# Shaping a minibinder against a phage head-tail joining protein

The binder covers a mixed surface on a phage head-tail joining protein: a strand bearing an exposed tryptophan, a neighboring hydrophobic loop and a short helix, with arginines on either flank. The binder has 94 residues and makes contact mainly through its fifth and sixth helices.

Target sequence: MAGGRLSDRIRVQRMVREGSTITGWADLELTPGVPLVLWADMNETPGGDTTVGGRQEAARQATIRLRATMPAYQVEASDRIVARGAVWKIRGAPAQSEARADVLVIACEEWVQPPDFGD

Starting binder: PSPDVSAAREEARIILSPAPPEEKEEAWRRFVELVRRVAEESGGPEIFNQFNLSADDYDNPDYIYYLLAFLFKRNGAPVEDAEELIAELARERQ

Modelled complex:
Amino acid sequence: MAGGRLSDRIRVQRMVREGSTITGWADLELTPGVPLVLWADMNETPGGDTTVGGRQEAARQATIRLRATMPAYQVEASDRIVARGAVWKIRGAPAQSEARADVLVIACEEWVQPPDFGD
Amino acid sequence: PSPDVSAAREEARIILSPAPPEEKEEAWRRFVELVRRVAEESGGPEIFNQFNLSADDYDNPDYIYYLLAFLFKRNGAPVEDAEELIAELARERQ
């Protein structure tokens, strides 16, 4: 199934607004008081493969594989992932894997300096 | 601790253990029924309309976490305790 032990705990954060003002990021909740937490198979690709000629901080790349279930479907492309002690920018929308209903795949990239939007 | 909280912990432990599949499936069924009863006593089973639960979902930590957290919350237990229990059990499977 899903190719793994589903041993990586991830959290999802979404931008928070008060009226028209963006005030930061907060843990997404599945229902009030229950944070969205997912267990996934996360595979990192080594960072630092961006450039040799220009100095740039290496950003780790990762693929997250989840069971394609109602909790996982809450994740949107504009969200960010908290996992393995880092914050990850989602690249593109989560997509079903080779089987049509079974696995969601999220490509992501480490957000080396994640924005906090006011705080 | 609430008897429902204690029972739910025990079922989650069986479900996420190396027990035989038949035993895990039975624990899963008891777990879902326990959460269903708590939901009905709390004013409605709508939480189950959001999930398409099947017998094949018994080894999925996401569903176990969510259902356990719901039950903990309804019984006044910290939701964080549910999250940490599932994280512990998921690590032990490695």

All structures and binding effects here are computed, not measured. Each round applies a pair of changes to the baseline, the best design so far.

## Round 1: N60D and K73E

Binder loop residue N60 lies against target R67, and K73 in helix 5 hydrogen-bonds to the backbone of target P32. Checked in silico, the pair looks like a severe downgrade, with no reliable binding pose. Glutamate cannot donate lysine's hydrogen bond and may be repelled by backbone oxygens, but either change could be responsible.

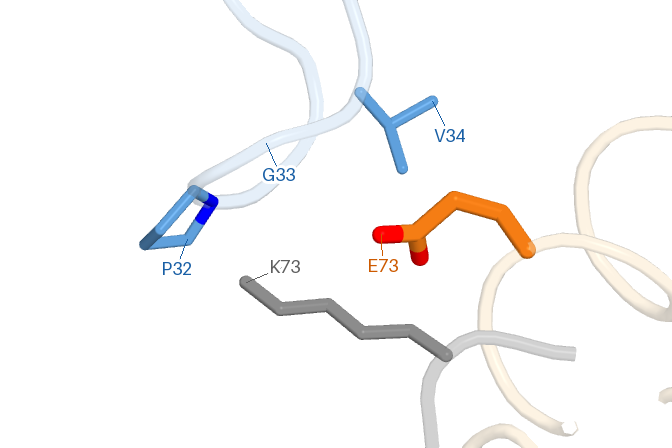
K73E near target P32, G33 and V34, with the old side chain gray, the new one orange and target residues blue. These views use one predicted model apiece and draw its polar contacts as dashes; the description keeps to bonds found in a majority of the models.

## Round 2: A87M and A90R

Both helix 6 alanines graze target W39, and A87 also brushes target R9. Compared with the baseline, the changes produce far looser predicted binding. No convincing complex forms. Methionine may crowd the site, while arginine brings positive charge toward an already basic surface.

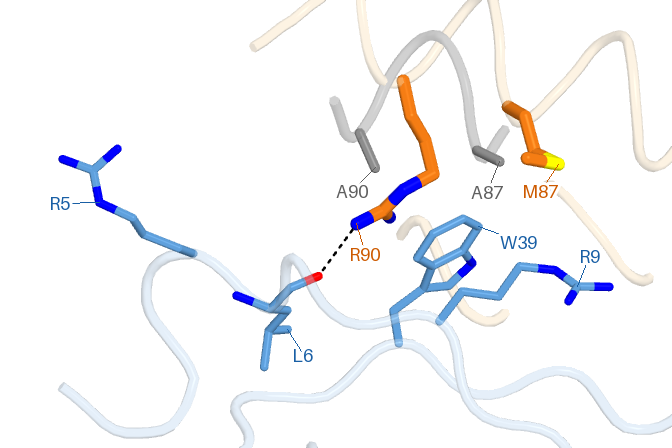
A90R and A87M near target R5, L6, R9 and W39.

## Round 3: Y65L and R93E

Binder Y65 in helix 5 rests on target V34, V37 and W39 and hydrogen-bonds to the P35 backbone. Binder R93 only skims target R5. The variant's modelled hold is much looser, and its placement is uncertain. Leucine probably cannot replace a flat ring in this hydrophobic patch, though R93E may contribute.

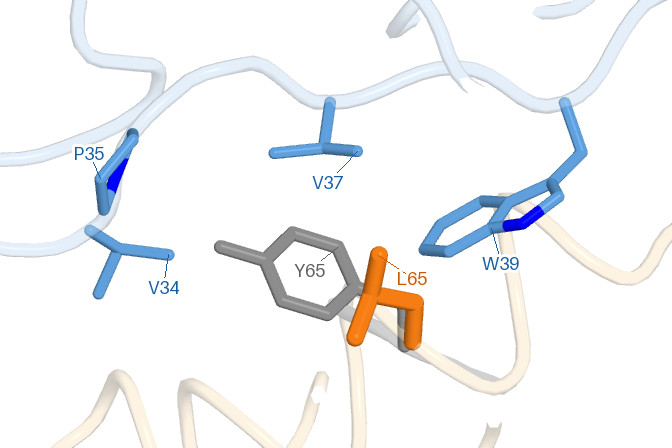
Y65L, laid onto the earlier design's pose, with target V34, P35, V37 and W39.

## Round 4: A69Y and Q94Y

Binder A69 in helix 5 sits at the edge of contact with target V34, while terminal Q94 hydrogen-bonds to target S7. What follows is a large predicted impairment, without a dependable pose. A tyrosine may simply be too big for the space beside V34.

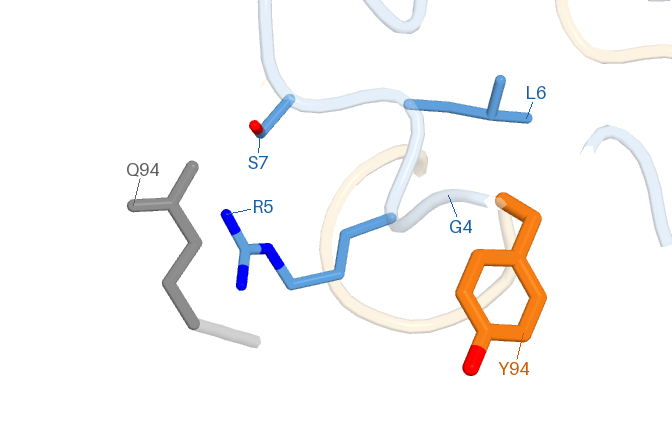
Q94Y, laid onto the earlier design's pose, with target G4, R5, L6 and S7.

## Round 5: Y63W and E83Q

Binder Y63 in helix 5 contacts target T69 and P71. E83 in helix 6 touches target V37 and forms salt bridges with R9 and R11. With these changes, the binder is predicted to be neither tighter nor weaker.

W63 lies on target M70 and P71, while Q83 hydrogen-bonds to R9 and still reaches V37. New hydrogen bonds from binder D59 and N60 to target R67 and T69 may offset the lost salt bridges. The starting design remains the baseline.

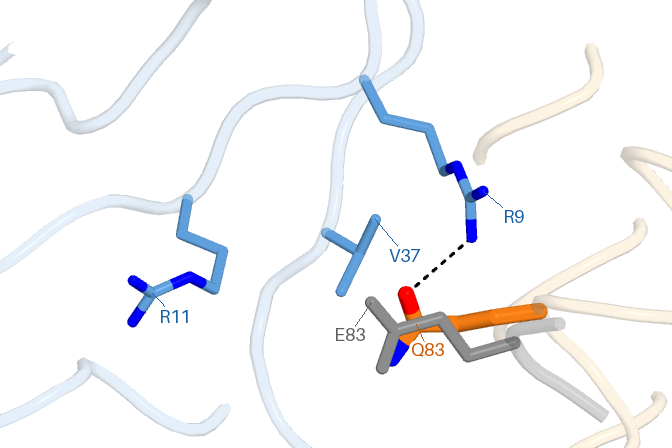
E83Q with target R9, R11 and V37.

## Round 6: A87D and A90Q

These binder alanines make only glancing contact, A87 with target R9 and W39, and A90 with W39. If the binder acquires both changes, the complex is expected to be more stable.

D87 forms a salt bridge with target R9 and a hydrogen bond with W39. Q90 leans on W39 and hydrogen-bonds to the backbone of target R5 and L6. The likely benefit is that underused positions now supply polar groups matched to their neighbors. Both changes enter the baseline.

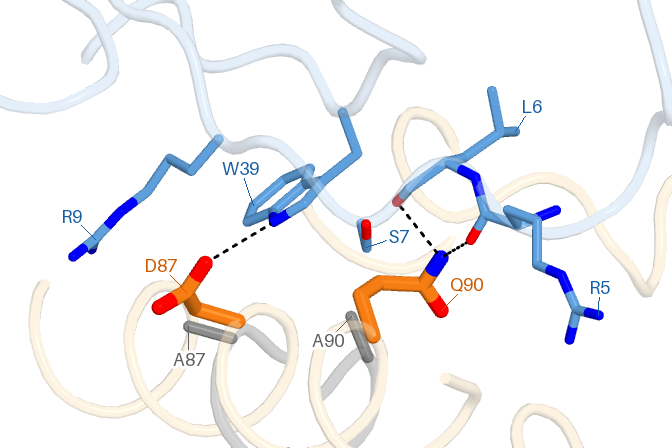
A90Q and A87D with target R5, L6, S7, R9 and W39.

## Round 7: V32M and Y63I

Binder V32 in helix 2 has no lasting target contact, and Y63 now rests on target T69. In silico, this looks like an upgrade.

M32 stays out of contact, while I63 settles against target P71. Binder N60 gains a hydrogen bond to target T69, and D62 also reaches P71. The smaller side chain may let helix 5 seat better, although an indirect effect of M32 is possible. Both changes are carried forward.

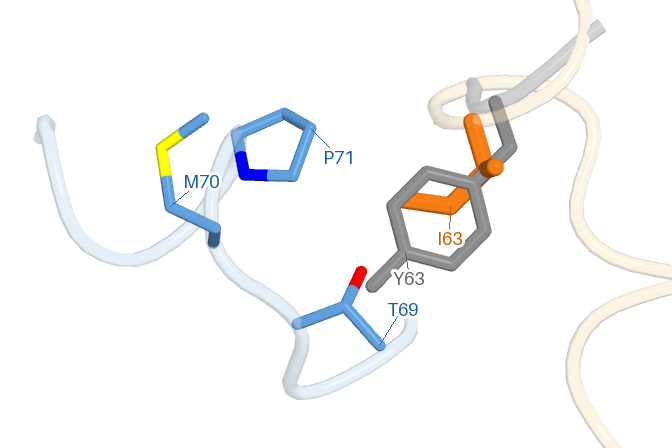
Y63I with target T69, M70 and P71.

## Round 8: P45L and F51Y

Binder loop residue P45 makes no steady contact, while F51 in helix 3 covers target M70 and P71. The changes produce equivalent predicted binding. L45 remains uninvolved, and Y51 keeps M70 but loses P71. The added hydroxyl appears to offer nothing here, and the baseline stands.

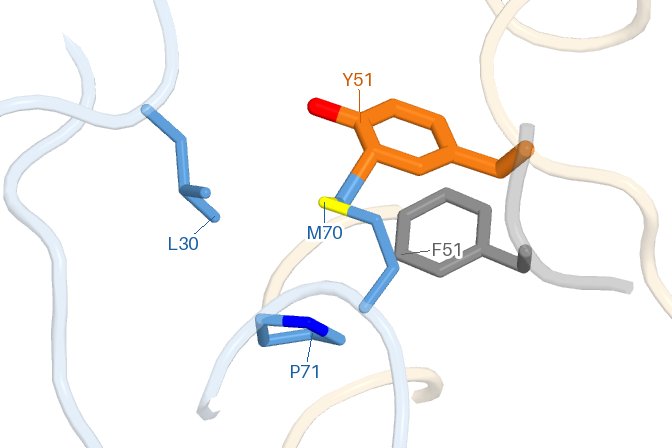
F51Y with target L30, M70 and P71.

## Round 9: K73M and Q90M

Binder K73 hydrogen-bonds to the target backbone at P32, and Q90 does so at R5 and L6 while touching W39. The variant's computed hold is neither firmer nor looser, so it is not adopted.

M73 meets target V34, and M90 meets L6 and W39. Hydrophobic contact apparently compensates for the hydrogen bonds. Losing the P32 bond is therefore unlikely to explain round 1 alone.

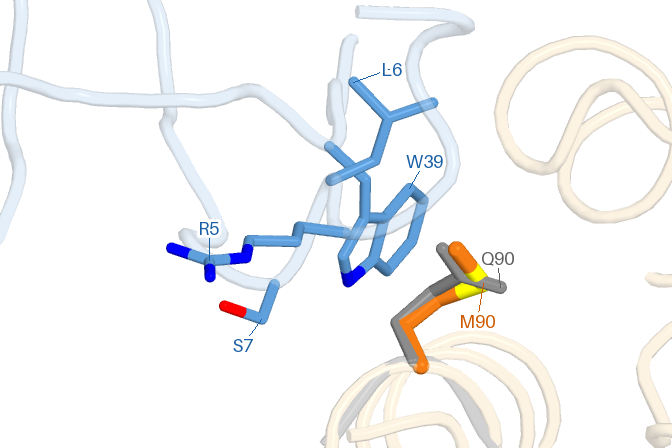
Q90M with target R5, L6, S7 and W39.

## Round 10: E83N and D87S

Binder E83 pairs with target R9 and R11, and D87 pairs with R9 and hydrogen-bonds to W39. The predicted result is a large impairment.

N83 retains only a hydrogen bond to R9, and S87 hardly reaches the target. Round 5 tolerated neutral residues at both positions, so charge is probably only part of the story: asparagine also gives up the V37 contact that glutamine kept.

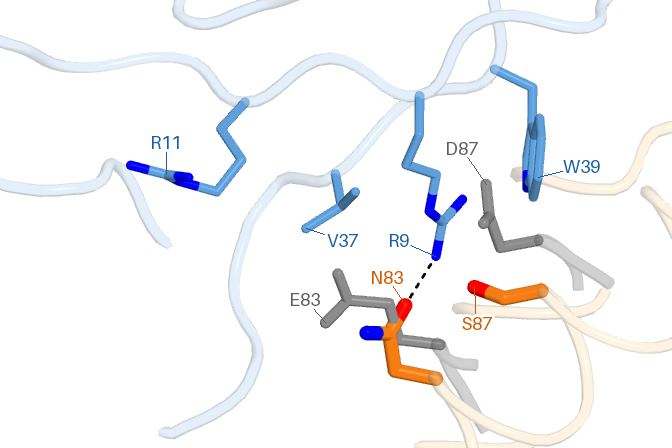
E83N and D87S with target R9, R11, V37 and W39.

## Round 11: E83D and E84D

Both helix 6 glutamates form salt bridges with target R9, and E83 also engages R11, V37 and W39. Once they are shortened, the design becomes a weaker binder in the model.

The aspartates keep those interactions, so local contacts do not explain the drop. However, binder P61 leaves target L6 and W39, and Y65 leaves V34. Shorter acids may pull the binder out of its preferred position.

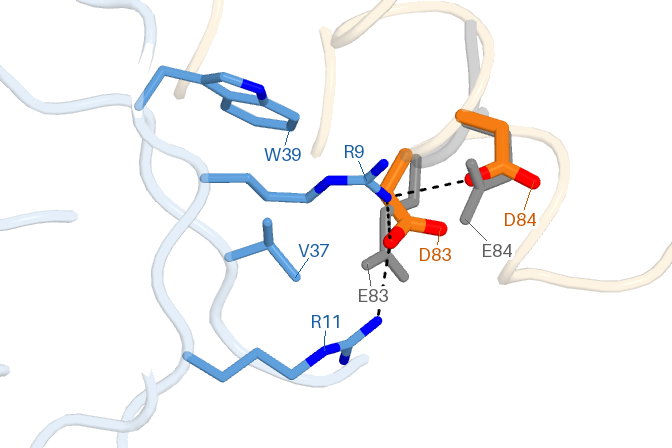
E83D and E84D with target R9, R11, V37 and W39.

## Round 12: N60K and E83K

Binder N60 contacts target R67 and T69, while E83 pairs with target R9 and R11. With both lysines, the complex is expected to be far less stable. No trustworthy pose emerges. Each lysine would face arginine, making charge repulsion the likely cause.

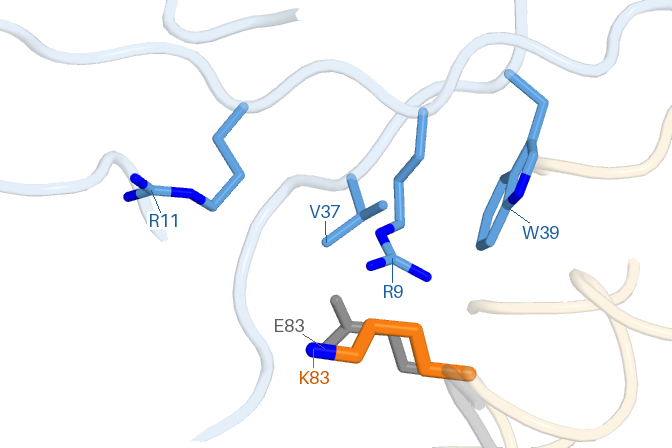
E83K near target R9, R11, V37 and W39.

## Round 13: Y65F and Q94F

Binder Y65 covers target V34, V37 and W39 and hydrogen-bonds to P35, while Q94 bonds to target S7. Computationally, the pair looks like a wash and is not kept.

F65 preserves the hydrophobic contacts without the hydrogen bond, and F94 moves to target R5. The ring at 65 seems to matter more than its hydroxyl. Tolerance of an aromatic at 94 also points toward A69Y as the problem in round 4.

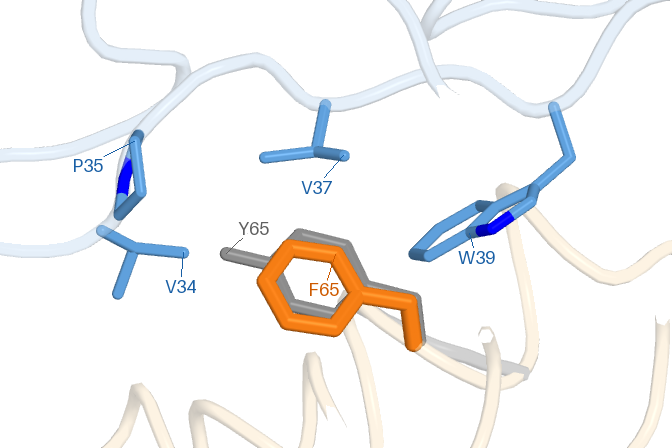
Y65F with target V34, P35, V37 and W39.

## Round 14: D56E and P61W

Binder D56 in helix 4 brushes target R67, and P61 in helix 5 nestles against target L6 and W39. The changes produce looser predicted binding.

E56 makes no steady contact, and W61 turns to R67, abandoning L6 and W39. The binder also loses contacts with target P32 and V34, suggesting that the bulky ring displaces helix 5.

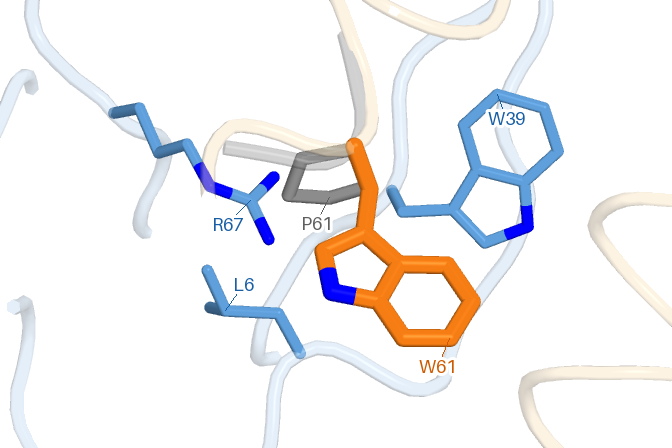
P61W with target L6, W39 and R67.

## Round 15: P61I and E84W

Binder P61 sits against target L6 and W39, and E84 forms a salt bridge with target R9. Judged against the baseline, the modelled hold is looser.

I61 keeps only W39, and W84 finds no stable partner. Contacts with target P32 and V34 slip again, hinting that compact proline helps position the helix, though the lost salt bridge may also matter.

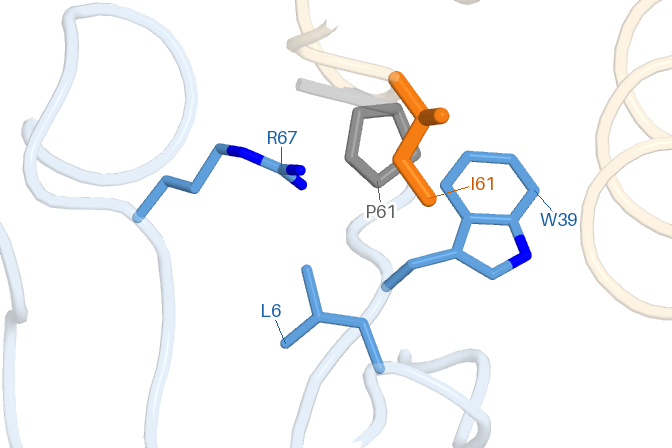
P61I with target L6, W39 and R67.

## Round 16: D62M and Y65W

Binder D62 in helix 5 touches target L38 and P71 and hydrogen-bonds to the W39 backbone. Y65 occupies the patch of target V34, V37 and W39. A severe predicted impairment follows, leaving no credible pose. Methionine cannot replace aspartate's hydrogen bonding, and tryptophan may overfill the patch; their effects cannot be separated.

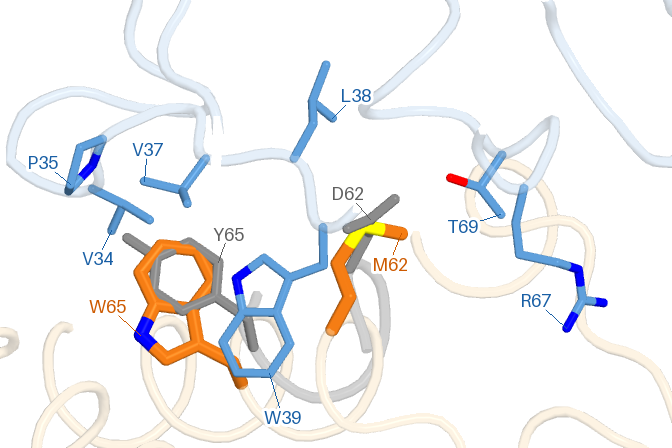
Y65W and D62M near target V34, P35, V37, L38, W39, R67 and T69.

## Round 17: E83K and D87F

Binder E83 and D87 both engage target R9 and W39, with E83 also reaching R11 and V37. With these changes, the design is predicted to be a much weaker binder, and it finds no well-defined position. Lysine probably repels the arginines, while phenylalanine removes another acid and may crowd W39.

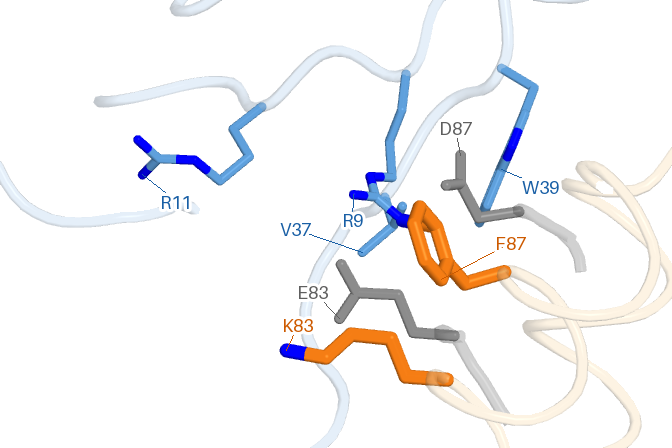
E83K and D87F near target R9, R11, V37 and W39.

## What this target wants

The best design carries A87D and A90Q from round 6, plus V32M and Y63I from round 7. It has a confidently modelled interface and is predicted to bind better than the start.

Final binder: PSPDVSAAREEARIILSPAPPEEKEEAWRRFMELVRRVAEESGGPEIFNQFNLSADDYDNPDIIYYLLAFLFKRNGAPVEDAEELIDELQRERQ

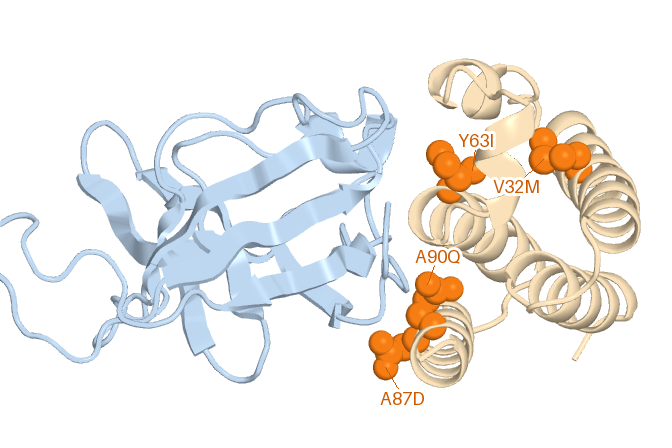
The whole final complex, target pale blue and binder pale orange, with side chains that differ from the start as orange spheres.

The predictions favor surrounding target W39 with binder helices 5 and 6. In helix 5, that means proline at 61, aspartate at 62 to meet the target backbone, and tyrosine or phenylalanine at 65 over target V34, V37 and W39. Binder I63 and an aromatic at 51 suit the target's M70–P71 patch.

In helix 6, the favored arrangement is glutamate at 83 and 84 and aspartate at 87, facing target R9 and R11, with I86 against W39. Binder positions 73, 90 and 94 appear more forgiving, accepting polar or hydrophobic contacts.

Because the changes came in pairs, the cautions are inferences. The predictions argue against positive charge facing the target's arginines, shortened side chains at 83, an acid at 73, leucine or tryptophan at 65, and bulky groups at 61, 69 or 87.